Mutations in a minibinder directed at FdhD

The target was the formate dehydrogenase accessory sulfurtransferase FdhD from Coriobacteriia.

Target sequence: MYTREGAVHVRDEEVQGEHALDVHIDGTLAMRIVCSPSDLIELVLGRLFSEGIIQAEDDVDFMYLCEHGTIVRVLLKRKRALKPVEAPVVPSCCTGNKVFEALEQLDDDLRPVRPIDWDPAWVFALADVFAADTPMHRKTFGAHSCYLAIDGEVRYVCEDLGRHNAFDKVVGHALKNRDDLSRAVVFTSGRIPVDMVTKAIRAGIPVLASKAVPTDLTIELAHEFSLTLICSAHPDSMRVYSDPRWKDAPPRAGSWDASALPEAPARA

Starting minibinder sequence: SEKRVLLRVRLINENGDELVFLEEVKVPVDDFEKKLKKRVKEVVKELADENPDHPLKKAIVEAVDEDGDQYLFIVLAEDLN

The two are predicted to dock like this:
């Protein structure tokens, strides 16, 4: 590392690695994921669930990560006849121009989530965790973070070069550990694209939050499927763009700050 | 030849209660995937039979072999028949 003063400092820093992962389902190469080389079993488990390939972890017979972490093999309990095709490559960068346009399909397989009685303090706590003492190395390399909390307790924190991968990792952890996703609050460090909203809805996740600004289409989809959508979430303020507990539509651009919060219930 | 495999076996009953066991098995390298799966089912069944007060609904088994490869098995009670 070099500084403006011309001093050279040598130190050990973590570098976010780029990793290619081949996923085989029932013996057929089904996808290739460009990801960060951590939580790879969880990444694949969560991806299968959030994309509707499985409906529960019980649909998996087994998974194994082999070949020095470059291959995950999945066997499902119900045999799937997959036609051999070129494996799709899922880019690790989910920021833009190479996003899967076909993922914006609104079909009959999506059902509204069941809203929860979330506490704004839970979202502020996630924003605090994100803002506090995060290794600067991860931020410098553009890694995406995803946080999953249940009942105000942060259960999982995952990182990946791809925002969808980070999301799928926390989902995979929750599935493996039998956490109830219908009670989850998920906070992502980056923008929430439509296909991430779809993943959250398919996973039954009732609250999706981000420090970033939403798009009109993500707000419309959140309203349609009863997803609580919270954006511009910072330690001292947040904006609620969808809250299905309100019969009257609250302002989409309304401000919300910590000084206006109702008192949190006392904990037992 | 054989590989050593460390297993973390979680036995889950109808109430969602978990019993956790740490096991080590040796699995022949030939046809390893199939033989590991068979050994995992045998271990789950043995542990379930040893704990009749905890009727098995499913087991979640995480495994790491001596080469560092990782595995996840979901064994339902009906898979053991």
């Amino acid at each position: 590392m070099y500084t403006r003063e011309g001093a050279v400092h040598v130190r050990d820093e973590e570098v976010q690695g780029e990793h290619a992962l081949d996923v085989h389902i029932d013996g057929t190469l089904a996808m290739r994921i460009v990801c960060s080389p951590s939580d790879l079993i969880e990444l694949v488990l969560g991806r299968l669930f959030s994309e509707g390939i499985i409906q529960a972890e019980d649909d998996v017979d087994f998974m194994y990560l082999c070949e020095h972490g470059t291959i995950v093999r999945v066997l499902l309990k119900r045999k799937r006849a997959l036609k051999p095709v070129e494996a799709p490559v899922v880019p690790s960068c989910c920021t833009g121009n190479k996003v899967f346009e076909a993922l914006e399909q609104l079909d009959d397989d999506l059902r509204p989530v069941r809203p929860i009685d979330w506490d704004p303090a839970w979202v502020f706590a996630l924003a605090d965790v994100f803002a506090a003492d995060t290794p600067m190395h991860r931020k410098t390399f553009g890694a995406h973070s995803c946080y999953l909390a249940i009942d105000g307790e942060v259960r999982y924190v995952c990182e990946d070069l791809g925002r969808h991968n980070a999301f799928d990792k926390v989902v995979g952890h929750a599935l493996k550990n039998r956490d109830d996703l219908s009670r989850a609050v998920v906070f992502t460090s980056g923008r929430i694209p439509v296909d991430m909203v779809t993943k959250a809805i398919r996973a039954g996740i009732p609250v999706l939050a981000s420090k970033a600004v939403p798009t009109d289409l993500t707000i419309e989809l959140a309203h349609e499927f009863s997803l609580t959508l919270i954006c511009s979430a910072h330690p001292d303020s947040m904006r609620v763009y969808s809250d299905p507990r309100w019969k009257d539509a609250p302002p989409r651009a309304g401000s919300w700050d910590a000084s206006a919060l109702p008192e949190a219930p006392a904990r037992a | 030849s054989e590989k050593r495999v460390l297993l973390r076996v979680r036995l889950i009953n109808e109430n969602g209660d978990e019993l956790v066991f740490l096991e080590e098995v040796k699995v022949p390298v030939d046809d390893f995937e199939k033989k590991l799966k068979k050994r995992v089912k045998e271990v789950v069944k043995e542990l379930a039979d040893e704990n009749p007060d905890h009727p098995l609904k499913k087991a979640i088994v995480e495994a790491v072999d001596e080469d560092g490869d990782q595995y996840l098995f979901i064994v339902l009670a009906e898979d053991l028949n």

All structures, and all judgments of whether a mutation strengthened, weakened or maintained binding, came from computation rather than measurement.

The first mutant, Y71->W, was predicted to bind far more tightly than the starting design. On the binder's fourth strand, tyrosine had rested against target Y64, whereas tryptophan reached both F62 and Y64, its larger ring probably covering this aromatic surface better. Nearby, binder E33 left Y64 for a salt bridge with target R73, and binder D69 gained a hydrogen bond to Y64. This mutant became the template, the best design so far and the basis for further mutations.

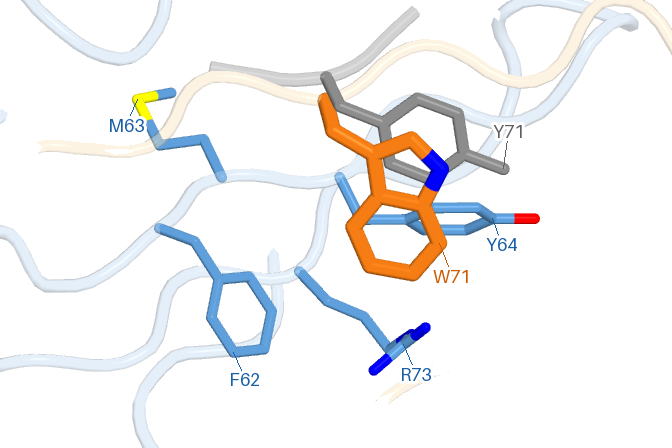
Y71->W beside target F62, Y64 and R73, with the old side chain gray, the new one orange and target residues blue. Each close-up shows one of several predicted models, with close polar atoms joined by dashes; the text follows the consensus of the predictions, so the two can differ.

K37->Y, in the binder's first helix, left predicted binding essentially unchanged. Lysine had formed a salt bridge with target D61; tyrosine hydrogen-bonded to D61 and lay against both it and F62. The new contacts apparently just compensated for the lost charge pair, and the template kept K37.

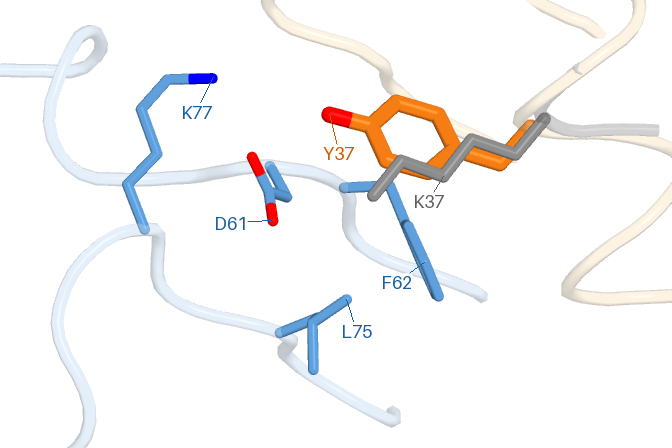
K37->Y with target D61, F62, L75 and K77.

The fourth-strand mutant I74->K scored below the template. Isoleucine had contacted target V60 and K77 while its backbone paired with that of D61. With lysine, the binder was modelled at another site, where K74 met target F124 and formed a salt bridge with D128. A charged side chain seemingly suited the original nonpolar contact poorly, and I74 was retained.

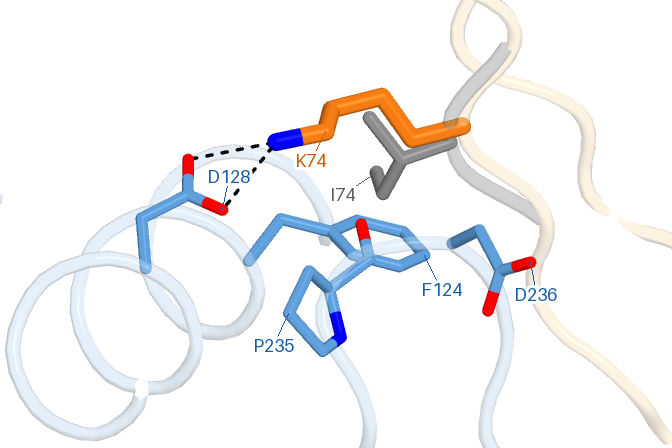
I74->K with target F124, D128, P235 and D236, the template superposed on the mutant.

Combining E62->W on the third strand with Q70->M on the fourth gave a large predicted loss. Binder E62 had formed a salt bridge with target K176, and Q70 had paired with the backbone of target L65. The mutant docked differently, with both new residues against target V240 and the tryptophan also against W118 and W246. Losing the salt bridge may have contributed, but this pair alone could not apportion the effect. Neither mutation was kept.

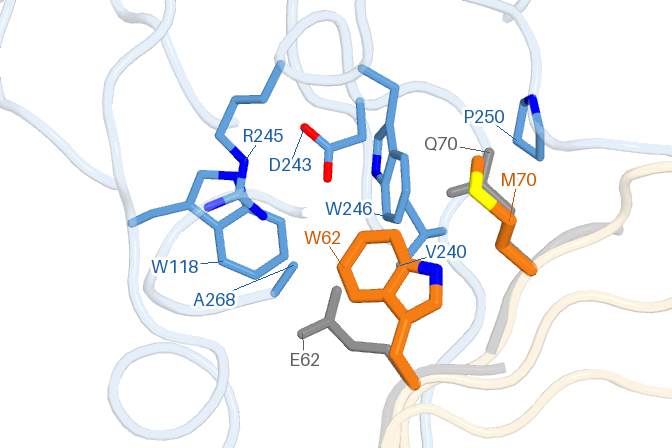
E62->W and Q70->M with target W118, V240, D243, W246 and P250, the template superposed on the mutant.

Predicted binding was greatly reduced by E18->Q, on the second strand. Glutamate had lain against target R178 and formed a salt bridge with it, while glutamine made no lasting contact with the target. Because the two side chains are almost the same size, the negative charge was probably what mattered. E18 stayed in the template.

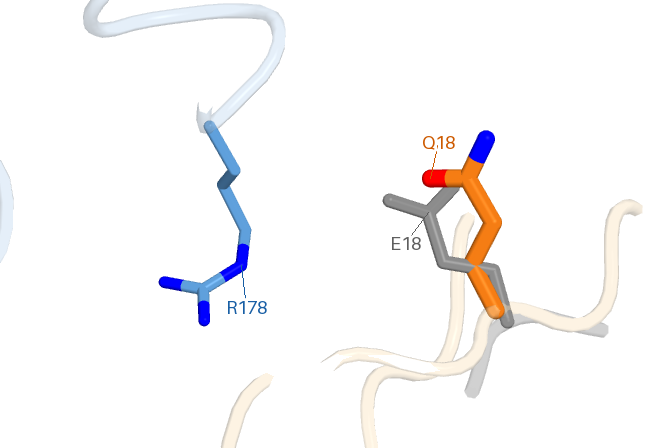
E18->Q with target R178.

E23->R, also on the second strand, improved predicted binding. Neither side chain had a stable contact with the target, although binder D69 came to rest on target C66 in the mutant. The contacts offered no clear explanation for the benefit of this charge reversal, which was carried forward alongside W71.

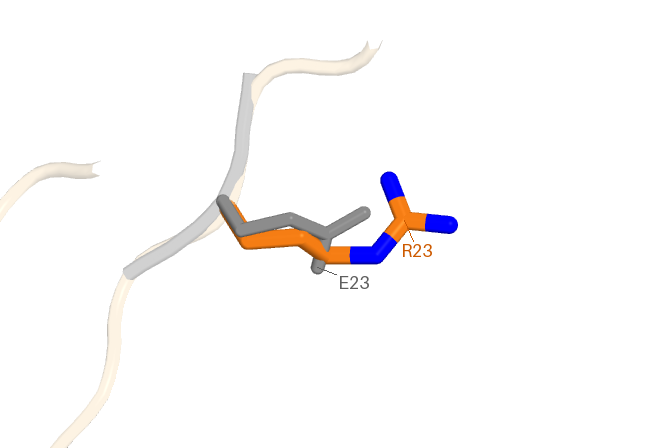
E23->R, with no target residue near enough to be drawn.

With K58->L on its third strand, the binder was predicted to bind more weakly. Lysine had formed salt bridges with target E57 and D58. Leucine leaned on target R178 instead, and that arginine lost its contacts with binder I12 and G16. The mutation thus appeared both to leave an acidic patch without its partner and to disturb the neighbouring site. It was not adopted.

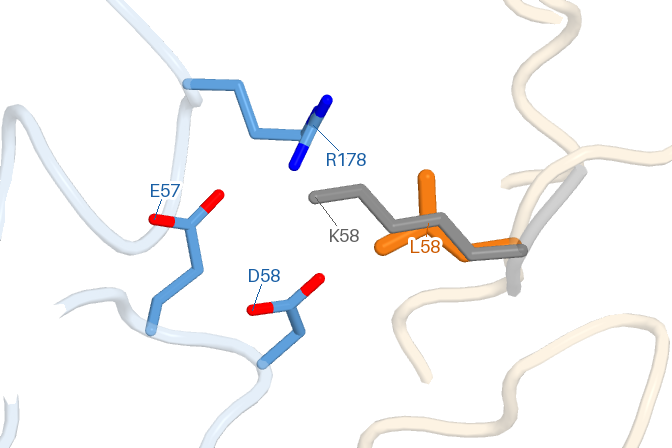
K58->L with target E57, D58 and R178.

The fourth-strand double mutant D69->Y and L72->K scored far below the template and was set aside. Binder D69 had hydrogen-bonded to target Y64 and the E67 backbone, while L72 had nestled among target I41, M63 and K176. The binder moved to another surface, placing Y69 against target R239 and K72 near W118, M238 and the similarly charged R245. Putting a charge into leucine's largely hydrophobic site was a plausible cause, although neither mutation was examined alone.

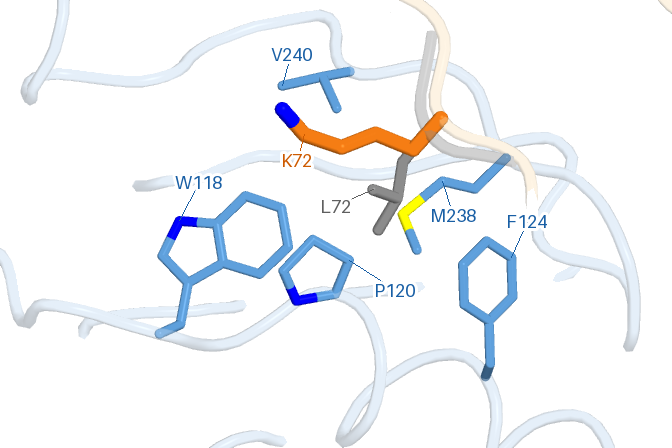
L72->K with target W118, P120, M238 and V240, the template superposed on the mutant.

Q70->R together with I74->T, on the same strand, was predicted to bind far worse. The original residues had paired with the backbones of target L65 and D61, joining the binder's sheet to a target strand. In the mutant the binder shifted, and neither position held a consistent contact. The smaller, more polar threonine may have fitted poorly against target V60, but its effect could not be separated from that of the arginine. The template was left as it was.

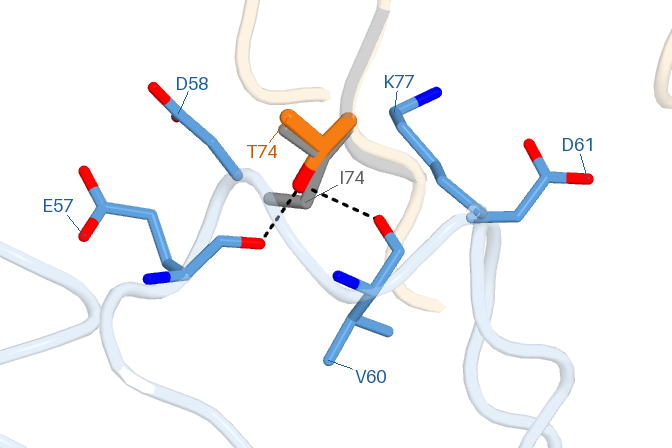
I74->T with target E57, D58, V60, D61 and K77.

Further along the fourth strand, L76->K reduced predicted binding. Leucine had sat against target D58 and K77, whereas lysine only grazed target D128 in a different binding arrangement. A positive charge beside target K77, or the loss of nonpolar contact there, may have disfavored the original placement. L76 was retained.

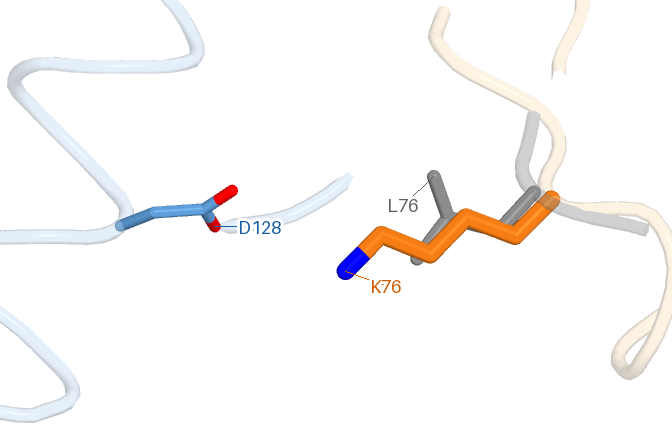
L76->K with target D128, the template superposed on the mutant.

Pairing V20->T on the second strand with D69->N on the fourth produced a predicted gain. Position 20 had no persistent target contact before or after. Asparagine at 69 no longer touched target C66, but it preserved the hydrogen bonds to Y64 and the E67 backbone without placing its own negative charge near E67. Reduced repulsion was a possible explanation, though binder D67 now approached that same glutamate and neither mutation was isolated. Both entered the template.

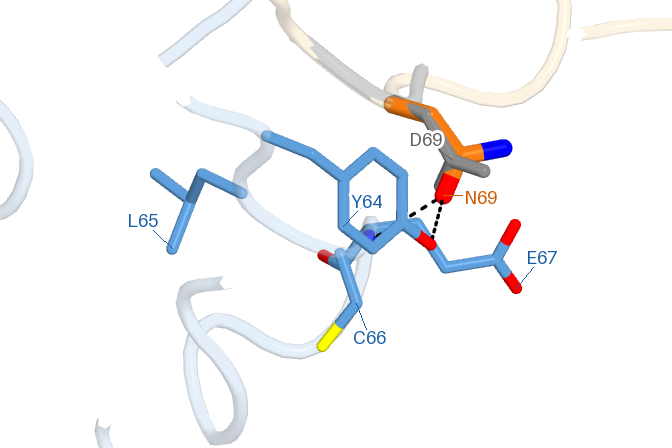
D69->N with target Y64, L65, C66 and E67.

Made on its own, Q70->M scored about level with the template and was not carried forward. Methionine, like glutamine, rested on target L65 and paired with its backbone, an interaction that either side chain evidently allowed. This tolerance pointed to E62->W as the likelier cause of the predicted loss when the two were combined, although the template had since changed.

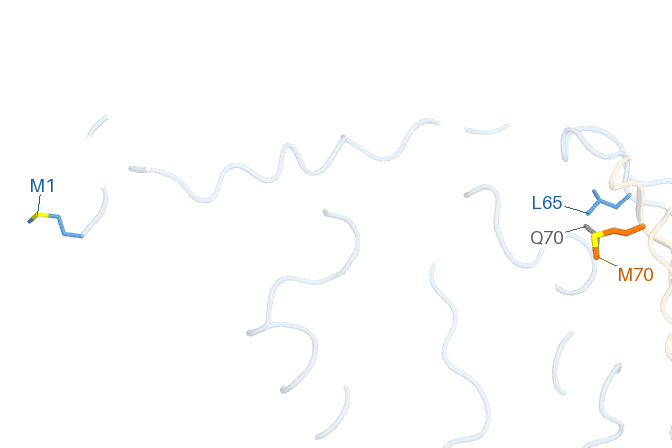
Q70->M with target M1 and L65.

Predicted binding was about the same after L6->S on the first strand and V64->L on the third. Neither position engaged the target consistently in either form. Binder D67 was no longer close to target E67, with no evident benefit, and the template kept L6 and V64.

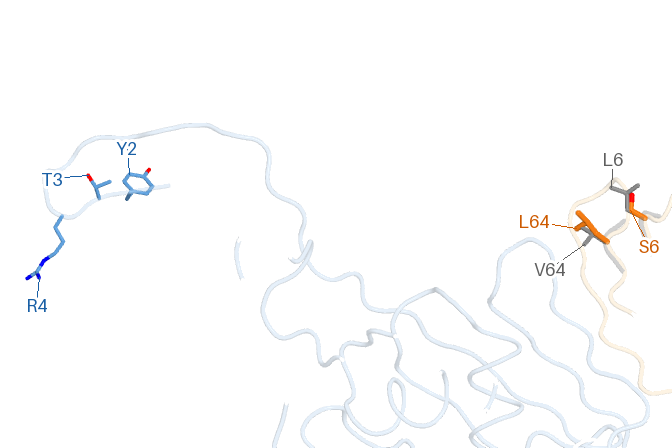
L6->S and V64->L with target Y2, T3 and R4.

D79->Y, in the loop near the binder's C terminus, caused a large predicted loss. Aspartate had formed a salt bridge with target K77; tyrosine found no lasting partner, and the binder shifted on the target. The charge pair probably helped to secure this end of the interface, and D79 was kept.

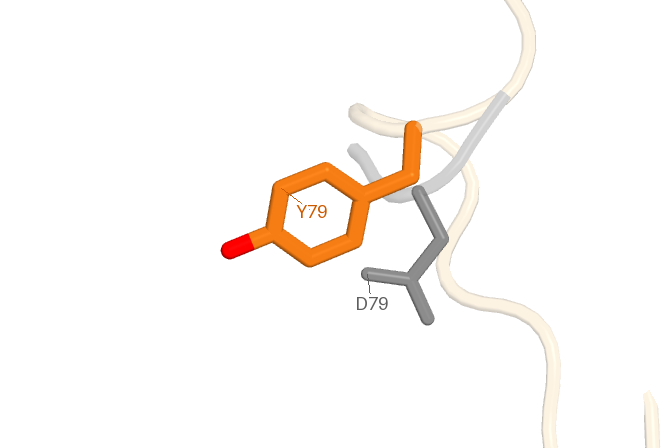
D79->Y, the template superposed on the mutant, with no target residue near enough to be drawn.

The third-strand mutant V64->K was predicted to bind about as well as the template. Lysine, like valine and leucine before it, formed no regular contact with the target, which suggested that this position contributed little to the interface. The mutation was not taken up.

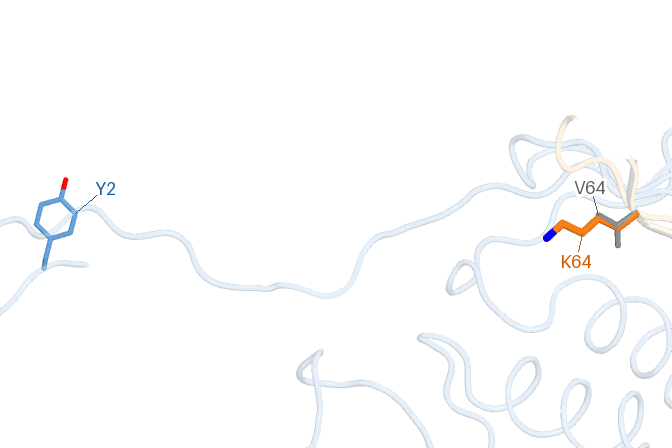
V64->K with target Y2.

L72->P, in the middle of the fourth strand, greatly reduced predicted binding and was discarded. Leucine had contacted target I41, M63 and K176 and paired with the M63 backbone, but the mutant could not be placed reliably on the target. Proline lacks a backbone amide hydrogen and fits poorly within a strand, so it probably disrupted the pairing as well as removing leucine's hydrophobic bulk.

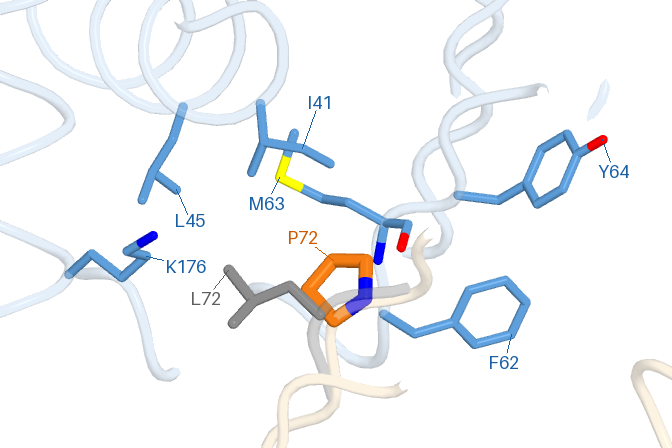
L72->P with target I41, L45, M63 and K176, the mutant superposed on the template.

The best design overall combined Y71->W, E23->R, V20->T and D69->N. It was predicted to bind far better than the starting design, and its interface was modelled with confidence.

Final minibinder sequence: SEKRVLLRVRLINENGDELTFLREVKVPVDDFEKKLKKRVKEVVKELADENPDHPLKKAIVEAVDEDGNQWLFIVLAEDLN

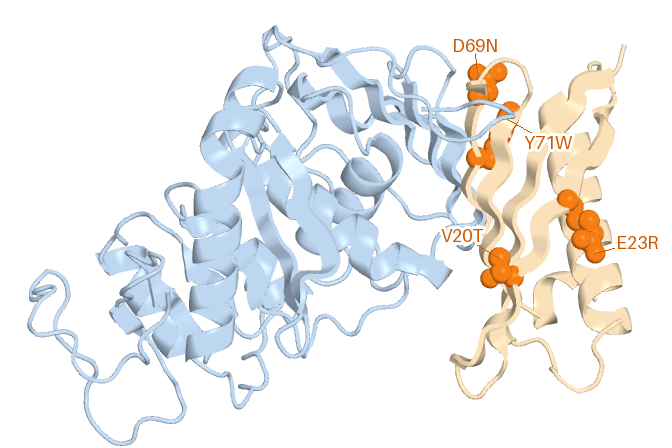
The final complex, with the target pale blue, the binder pale orange and side chains that differ from the start as orange spheres.

Taken together, the predictions favored a binder whose fourth strand paired, through the backbones of positions 70, 72 and 74, with target L65, M63 and D61. Along that strand they favored tryptophan at 71 over target F62 and Y64, and aliphatic side chains at 72, 74 and 76. A neutral hydrogen-bonding residue appeared to suit position 69, though it was tested only alongside T20, and arginine at 23 helped for reasons the contacts did not reveal.

Around the strand, the predictions favored complementary charges: acids at binder 18 and 79 for target R178 and K77, probably an acid at 62 for target K176, and lysine at 58 for target E57 and D58. There was room for tyrosine at binder 37, methionine at 70 and varied residues at 64. The changes to avoid were removing the salt bridges at 18, 58, 79 and probably 62, placing lysine at the strand's aliphatic positions, and interrupting the paired backbone with proline.